User: The target is a DUF3892 domain-containing protein from Vibrio cholerae: MNKPKMIATCVVRDSNNEITHIGFDNQSPTPYNVALALTISKLTNLEMFKDKNGRNRLRQEGDKSLENNLDNLPHCN

The starting binder is a nanobody: QVQLVESGGGLVQAGGSLRLSCAASRRTSSIYAMAWFRQAPGKEREFVAKIEWSDGSTTYGDSVKGRFTISRDKGKNTVYLQMDSLKPEDTAVYYCAALVRISRGRPPQFYLYWGQGTQVTVSS

Modelled complex:
Amino acid sequence: MNKPKMIATCVVRDSNNEITHIGFDNQSPTPYNVALALTISKLTNLEMFKDKNGRNRLRQEGDKSLENNLDNLPHCN
Amino acid sequence: QVQLVESGGGLVQAGGSLRLSCAASRRTSSIYAMAWFRQAPGKEREFVAKIEWSDGSTTYGDSVKGRFTISRDKGKNTVYLQMDSLKPEDTAVYYCAALVRISRGRPPQFYLYWGQGTQVTVSS
């Protein structure tokens, strides 16, 4: 089934280098907790995993790491 | 530009029912999916239900399966959420969202529009 999904293209980080927003396609950056809900609904190209501390986090599809590994995405402009 | 207007929220006793509606602006012909999310105070936004626009297939969040039913009227660009067997933990602001194609190019690009939300309160 070829269902449409939003594509994560960039991230926004705070002063502690933690991702606070994810940019999908041409949208304004989306708060991380909203991006989690969107991914649970299967509206994004990301997947949810539990990190080392048991928290629900987002990673690129196919990433086997237990880290929140969106590091390959550029910063949102 | 898509505008989404939710309605049907209110106060209801546990065990009761409520029907939410969300209408997209009339000139919107590129809707691919519409969905409901909810957010209770101090909690993260939660997926409730999604309906694919073309074939009507549905997906539900685990906490609402068997109690909530999403449906659509393509002619009115409107999605509905029938909420039955309501529980106090269903209390939240309910948000409508619409996934809309915004590019004719390849690959296609999509934008997710959000409504302003409607309050649902379930008293014990």

Where do they meet?

Advisor: The nanobody's framework residues F37, E44, R45, F47 and W114 cover a helical stretch of the target, from N33 to S41. Its CDRs mainly reach target loops, at K3, P4, M6, N26, Q27 and L43. Numbering runs sequentially along each chain, without an antibody scheme. Every structure and outcome here is computed, so nothing said about binding is a measurement.

User: Call the best design so far the reference. What about L99M, I102Y and F110Y in CDR3? L99 rests on target P4 and M6, F110 on P4, and I102 has no steady contact.

Advisor: The modelled interface deteriorates sharply. No reliable pose emerges, so there are no new contacts to read, and no single change can be blamed.

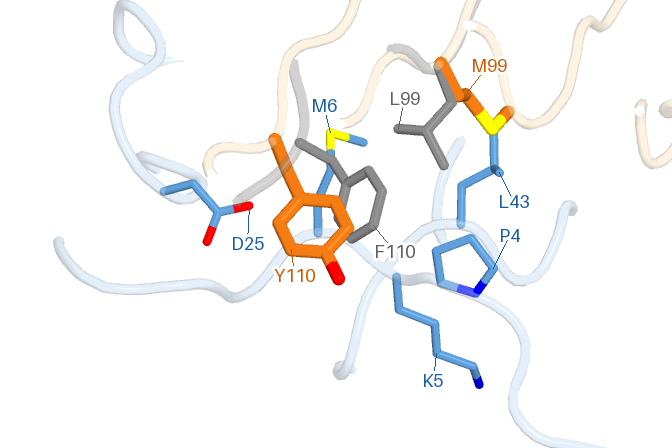
F110Y and L99M are overlaid on the reference pose near target P4 and M6, with old side chains gray, new ones orange and target residues blue. Dashes in these pictures mark polar contacts in a single prediction; the text counts only contacts that most of the models share.

User: How do Y32W, E52D, S57I and Q109L fare? Y32 in CDR1 touches target P4. In CDR2, E52 lies against target K3 and S57 hydrogen-bonds to it, while Q109 in CDR3 bonds to target N26.

Advisor: This mutant is a much poorer predicted binder, with no dependable placement. Isoleucine and leucine lack hydrogen-bonding side chains, which may contribute.

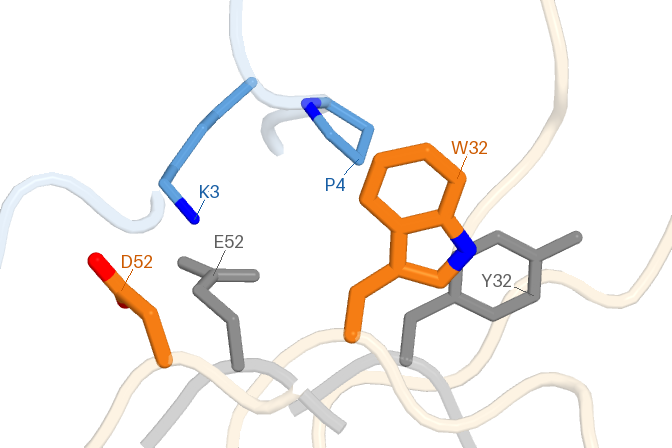
E52D and Y32W are shown with target K3 and P4.

User: And D55Y, F110W and L112V? D55 in CDR2 only grazes target K3, and F110 meets P4. L112 in CDR3 touches target M6 and L38, and its backbone bonds to Q27.

Advisor: The modelled interaction gets far weaker, and the pose is uncertain. Tryptophan may be too bulky beside P4, or valine too short to fill in for leucine.

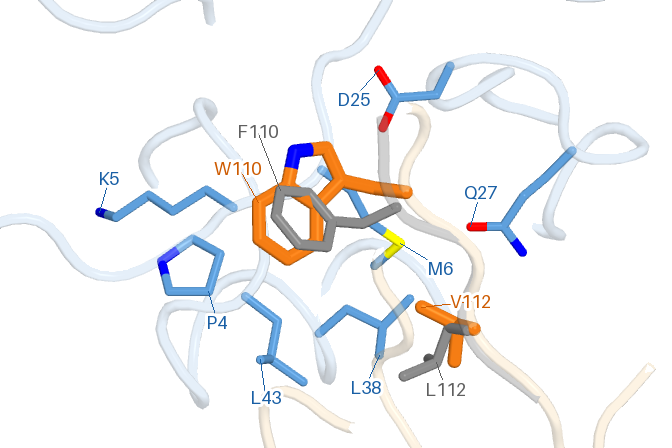
F110W and L112V are overlaid on the reference pose near target P4, M6 and L38.

User: What happens with E52S, R106T and Q109Y? E52 contacts target K3, Q109 bonds to target N26, and R106 in CDR3 has no regular partner.

Advisor: Predicted binding falls steeply. Two charges and an amide disappear together, but without a trustworthy pose the cause stays open.

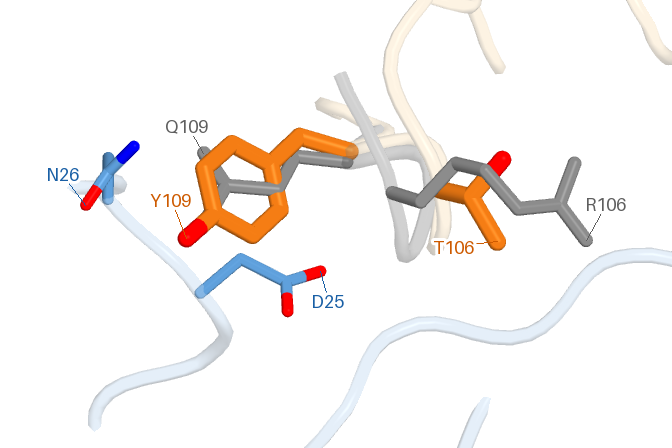
Q109Y and R106T are overlaid on the reference pose with target D25 and N26.

User: Take Y32L, E52R and S57I, where Y32 touches target P4 and the other two meet target K3.

Advisor: That gives a far poorer predicted binder, which finds no convincing position. Arginine could repel the target's lysine, though the other changes may matter as much.

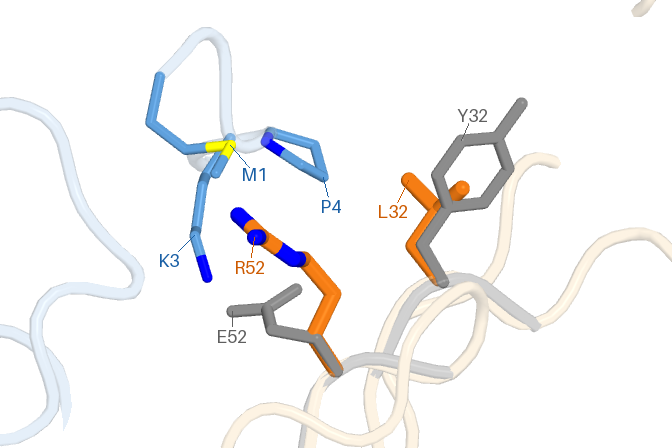
E52R and Y32L are overlaid on the reference pose near target K3 and P4.

User: What about E52Q, S57G, L99P and L112D? E52 and S57 meet target K3, while both leucines touch target M6.

Advisor: The modelled interface deteriorates badly, leaving no credible pose. Aspartate brings charge to a greasy patch and proline constrains the backbone, so either could be costly.

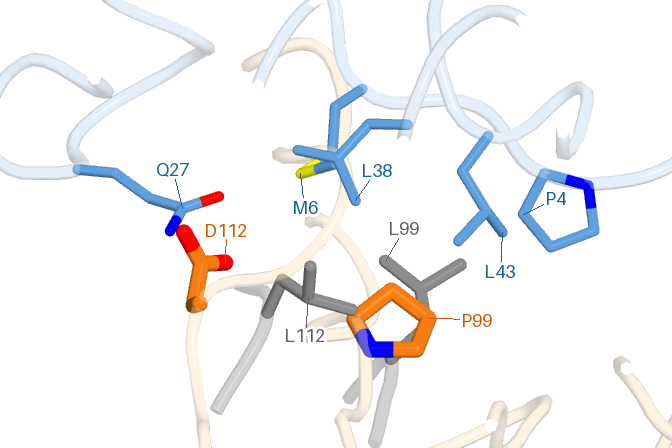
L112D and L99P are overlaid on the reference pose near target P4, M6 and L38.

User: How about S57G, F110Y and L112F? The old residues contact target K3, P4, and the M6 and L38 patch, respectively.

Advisor: The predicted interaction is much weaker and the placement unresolved. Larger aromatic side chains might crowd this part of CDR3.

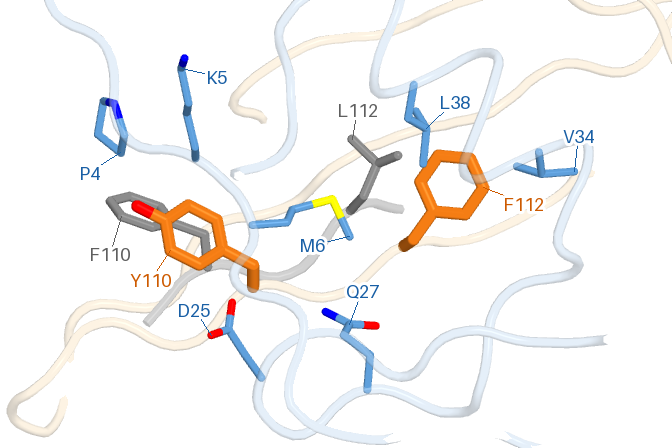
F110Y and L112F are shown with target P4, M6 and L38.

User: Consider M34T, F110Y, Y111S and L112V. M34 in CDR1 makes no steady contact, F110 touches target P4, Y111 leans on Q27, and L112 on M6 and L38.

Advisor: Modelled binding drops a long way, with no reliable pose. Three consecutive interface residues change at once, so their effects cannot be separated.

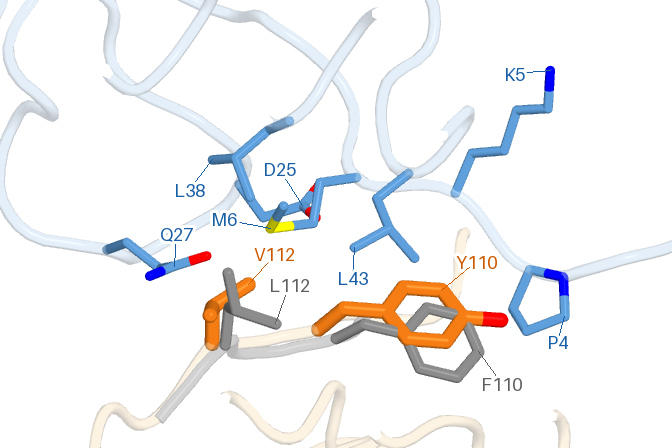
L112V and F110Y are overlaid on the reference pose near target P4, M6 and L38.

User: And K50Q, Q109L, F110Y and Y111Q? K50 in CDR2 bonds to the backbone of target S41 and touches L43. The others meet target N26, P4 and Q27.

Advisor: This is a far poorer predicted binder, lacking a settled pose. Every mutant with F110Y has lost ground, but always alongside other changes, so tyrosine is only a suspect.

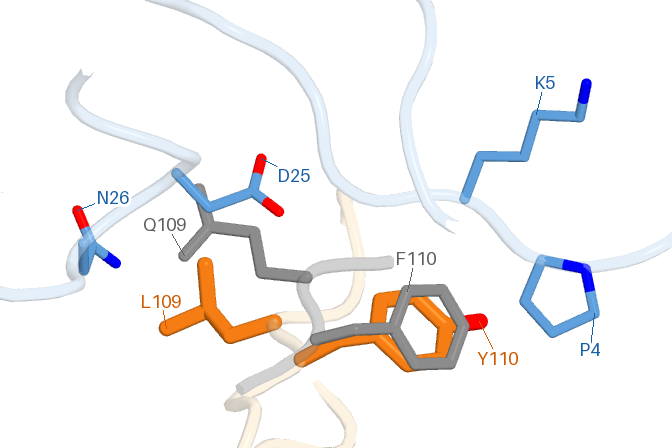
F110Y and Q109L are overlaid on the reference pose near target P4 and N26.

User: What do E52D, F110L and Y111A do? E52 lies against target K3, F110 against P4, and Y111 against Q27.

Advisor: The modelled interface improves greatly, and this mutant becomes the reference. D52 and A111 have no steady contacts, but L110 lies along target P4, K5 and M6, making a backbone-to-backbone hydrogen bond with K5.

The pose shifts. Binder Y32 gains target L43, F37 trades target A37 for V34, and R45 forms a backbone hydrogen bond with target N33. Binder F47 leaves target I40 and S41. Leucine, smaller than phenylalanine yet still hydrophobic, plausibly lets the backbones come together, although its effect is not isolated.

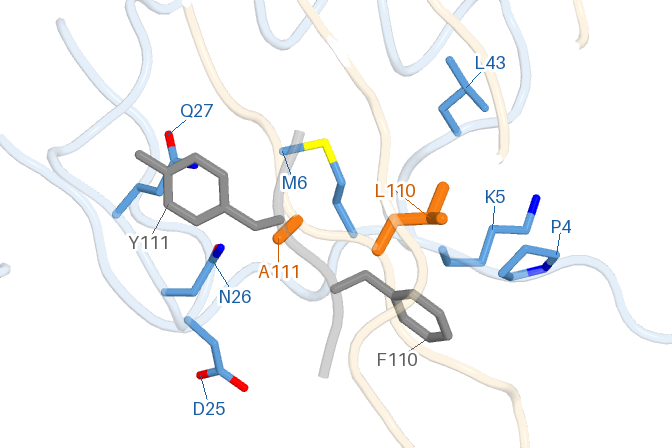
F110L and Y111A are shown with target P4, K5, M6 and Q27.

User: From there, what about Y32F, L110M and Y113F? Y32 touches target P4 and L43, L110 lines P4 to M6, and Y113 in CDR3 just brushes Q27.

Advisor: The modelled interaction gets weaker. M110 keeps the packing but not the bond to target K5, F32 loses target L43, and F113 has no steady contact. The pose moves partly back toward the starting arrangement, and R45's bond to target N33 goes. Leucine's branched shape or a tyrosine hydroxyl may help hold the newer pose.

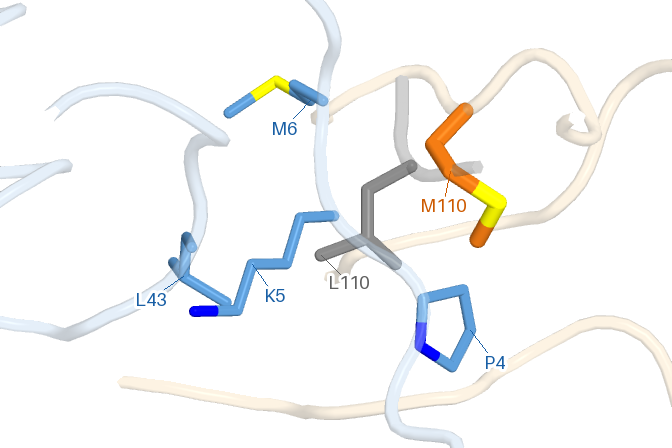
L110M is shown with target P4, K5, M6 and L43.

User: How do L110A, L112Y and Y113V fare? L110 lines target P4 to M6, L112 touches M6 and bonds to Q27, and Y113 barely reaches Q27.

Advisor: The predicted interface deteriorates severely, and no firm pose remains. Both leucines on target M6 are gone, with alanine perhaps too small and tyrosine too large to replace them.

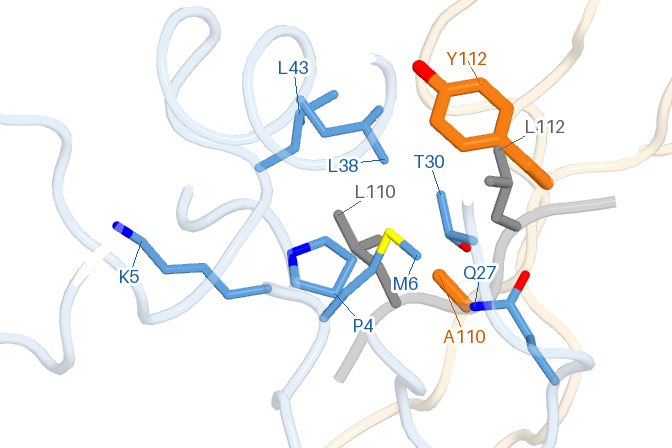
L110A and L112Y are shown with target P4, M6 and Q27.

User: What about M34T in CDR1, W53S in CDR2, and P107L and A111L in CDR3? None of the old residues touches the target steadily.

Advisor: This mutant is a better predicted binder and takes over as the reference. L111 settles against target D25 and Q27, and L110 adds target L43. T34, S53 and L107 stay out of steady contact. Leucine probably covers surface that alanine cannot reach, though the other changes could help by reshaping the loops.

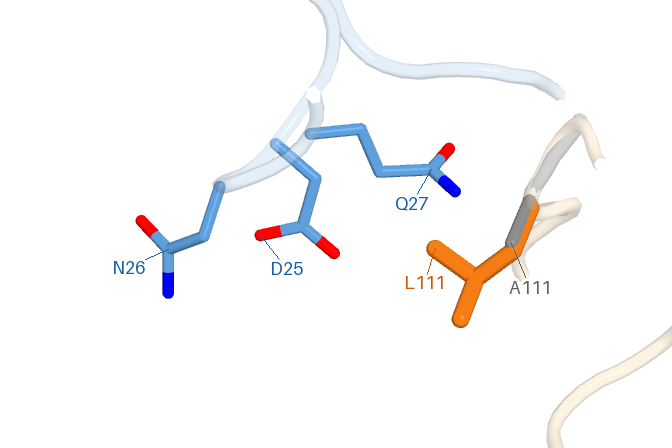
A111L is shown with target D25, N26 and Q27.

User: And L107P, L110F and L111Y? L107 has no steady partner, L110 contacts target P4, K5, M6 and L43, and L111 meets D25 and Q27.

Advisor: The modelled interface deteriorates. These restore the starting residues, and F110 keeps only target P4, losing the K5 bond, while Y111 keeps only Q27. The pose shifts, costing Y32 its contact with target L43 and R45 its bond to target N33. This supports the idea that the aromatic pair fits less well than two leucines.

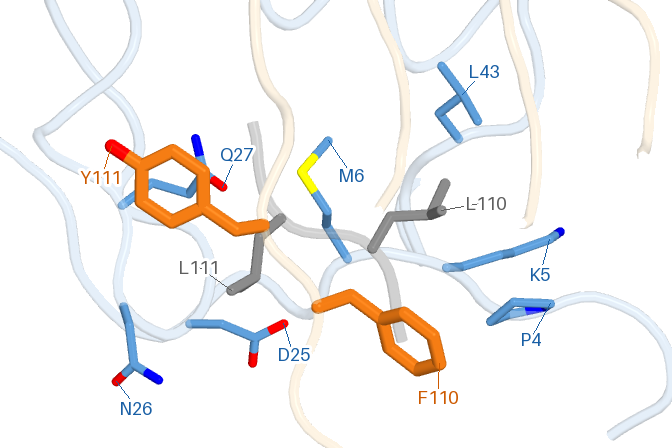
L110F and L111Y are shown with target P4, K5, M6, D25 and Q27.

User: What happens with Y32V, P108V and L111R? Y32 touches target P4 and L43, P108 in CDR3 touches N2 and P4, and L111 touches D25 and Q27.

Advisor: The modelled interaction gets much weaker. V32 loses steady contact, V108 keeps only target P4, and R111 keeps only Q27, forming no salt bridge with D25. Binder E44 gains a hydrogen bond to target N33, but R45 loses its own, and K50 leaves target L43. Thinner packing around P4 and L43 is a likely part of the cost.

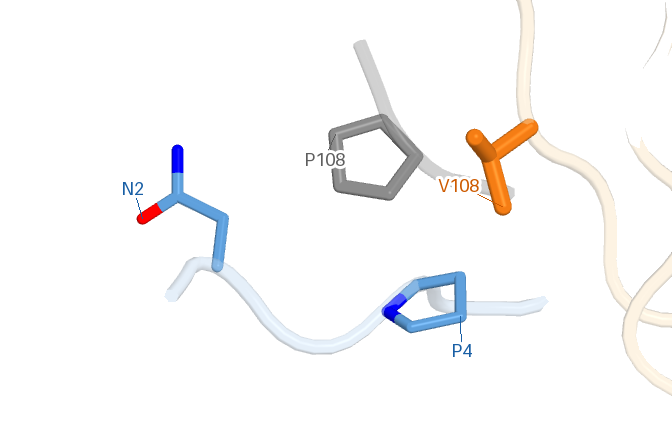
P108V is shown with target N2 and P4.

User: How about Y32W, L110F, L111I and L112A? Y32 and L110 share target P4 and L43, L111 meets D25 and Q27, and L112 touches M6 and bonds to Q27.

Advisor: Predicted binding is far poorer, with no dependable pose. All three consecutive leucines are replaced, which probably spoils the fit of CDR3, though tryptophan may contribute.

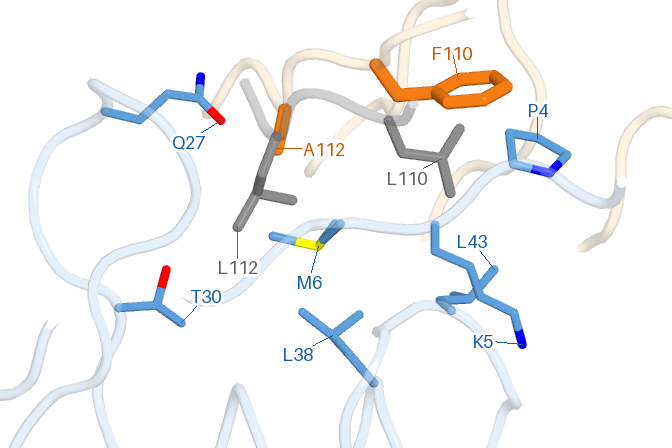
L110F and L112A are overlaid on the reference pose near target P4, M6 and L43.

User: Which design comes out best overall?

Advisor: The one carrying M34T, E52D, W53S, P107L, F110L and Y111L. It is a far better predicted binder than the start, with a confidently modelled interface: QVQLVESGGGLVQAGGSLRLSCAASRRTSSIYATAWFRQAPGKEREFVAKIDSSDGSTTYGDSVKGRFTISRDKGKNTVYLQMDSLKPEDTAVYYCAALVRISRGRLPQLLLYWGQGTQVTVSS

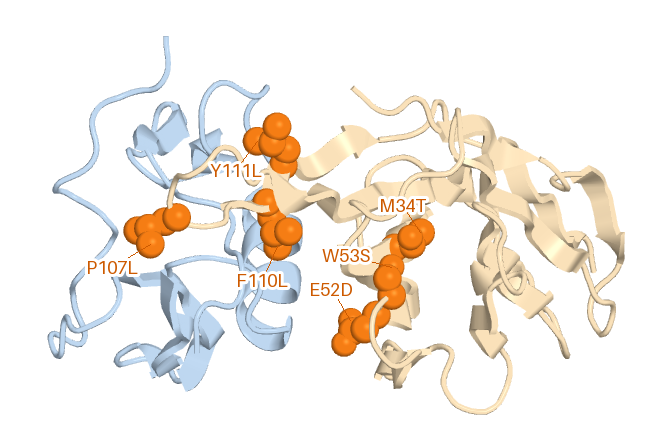
The final complex shows the target in pale blue, the binder in pale orange, and side chains that differ from the start as orange spheres.

User: So what does this target want from a binder?

Advisor: The predictions favor three consecutive leucines in CDR3. L110 packs on target P4, K5, M6 and L43 and pairs its backbone with K5. L111 covers target D25 and Q27, and L112 touches M6 while its backbone bonds to Q27.

Around them, the best model keeps tyrosine at 32 against target P4 and L43, proline at 108 against N2 and P4, and leucine at 99 against M6. The framework's F37, F47 and W114 supply aromatic packing on the target helix, with R45 bonding to target N33.

The predictions discourage aromatics, methionine or alanine at 110, tyrosine or arginine at 111, and replacing Y32 or L112. Since every mutant combines several changes, these preferences are inferences. The most consistent theme is medium-sized hydrophobic side chains that leave room for the two backbones to meet.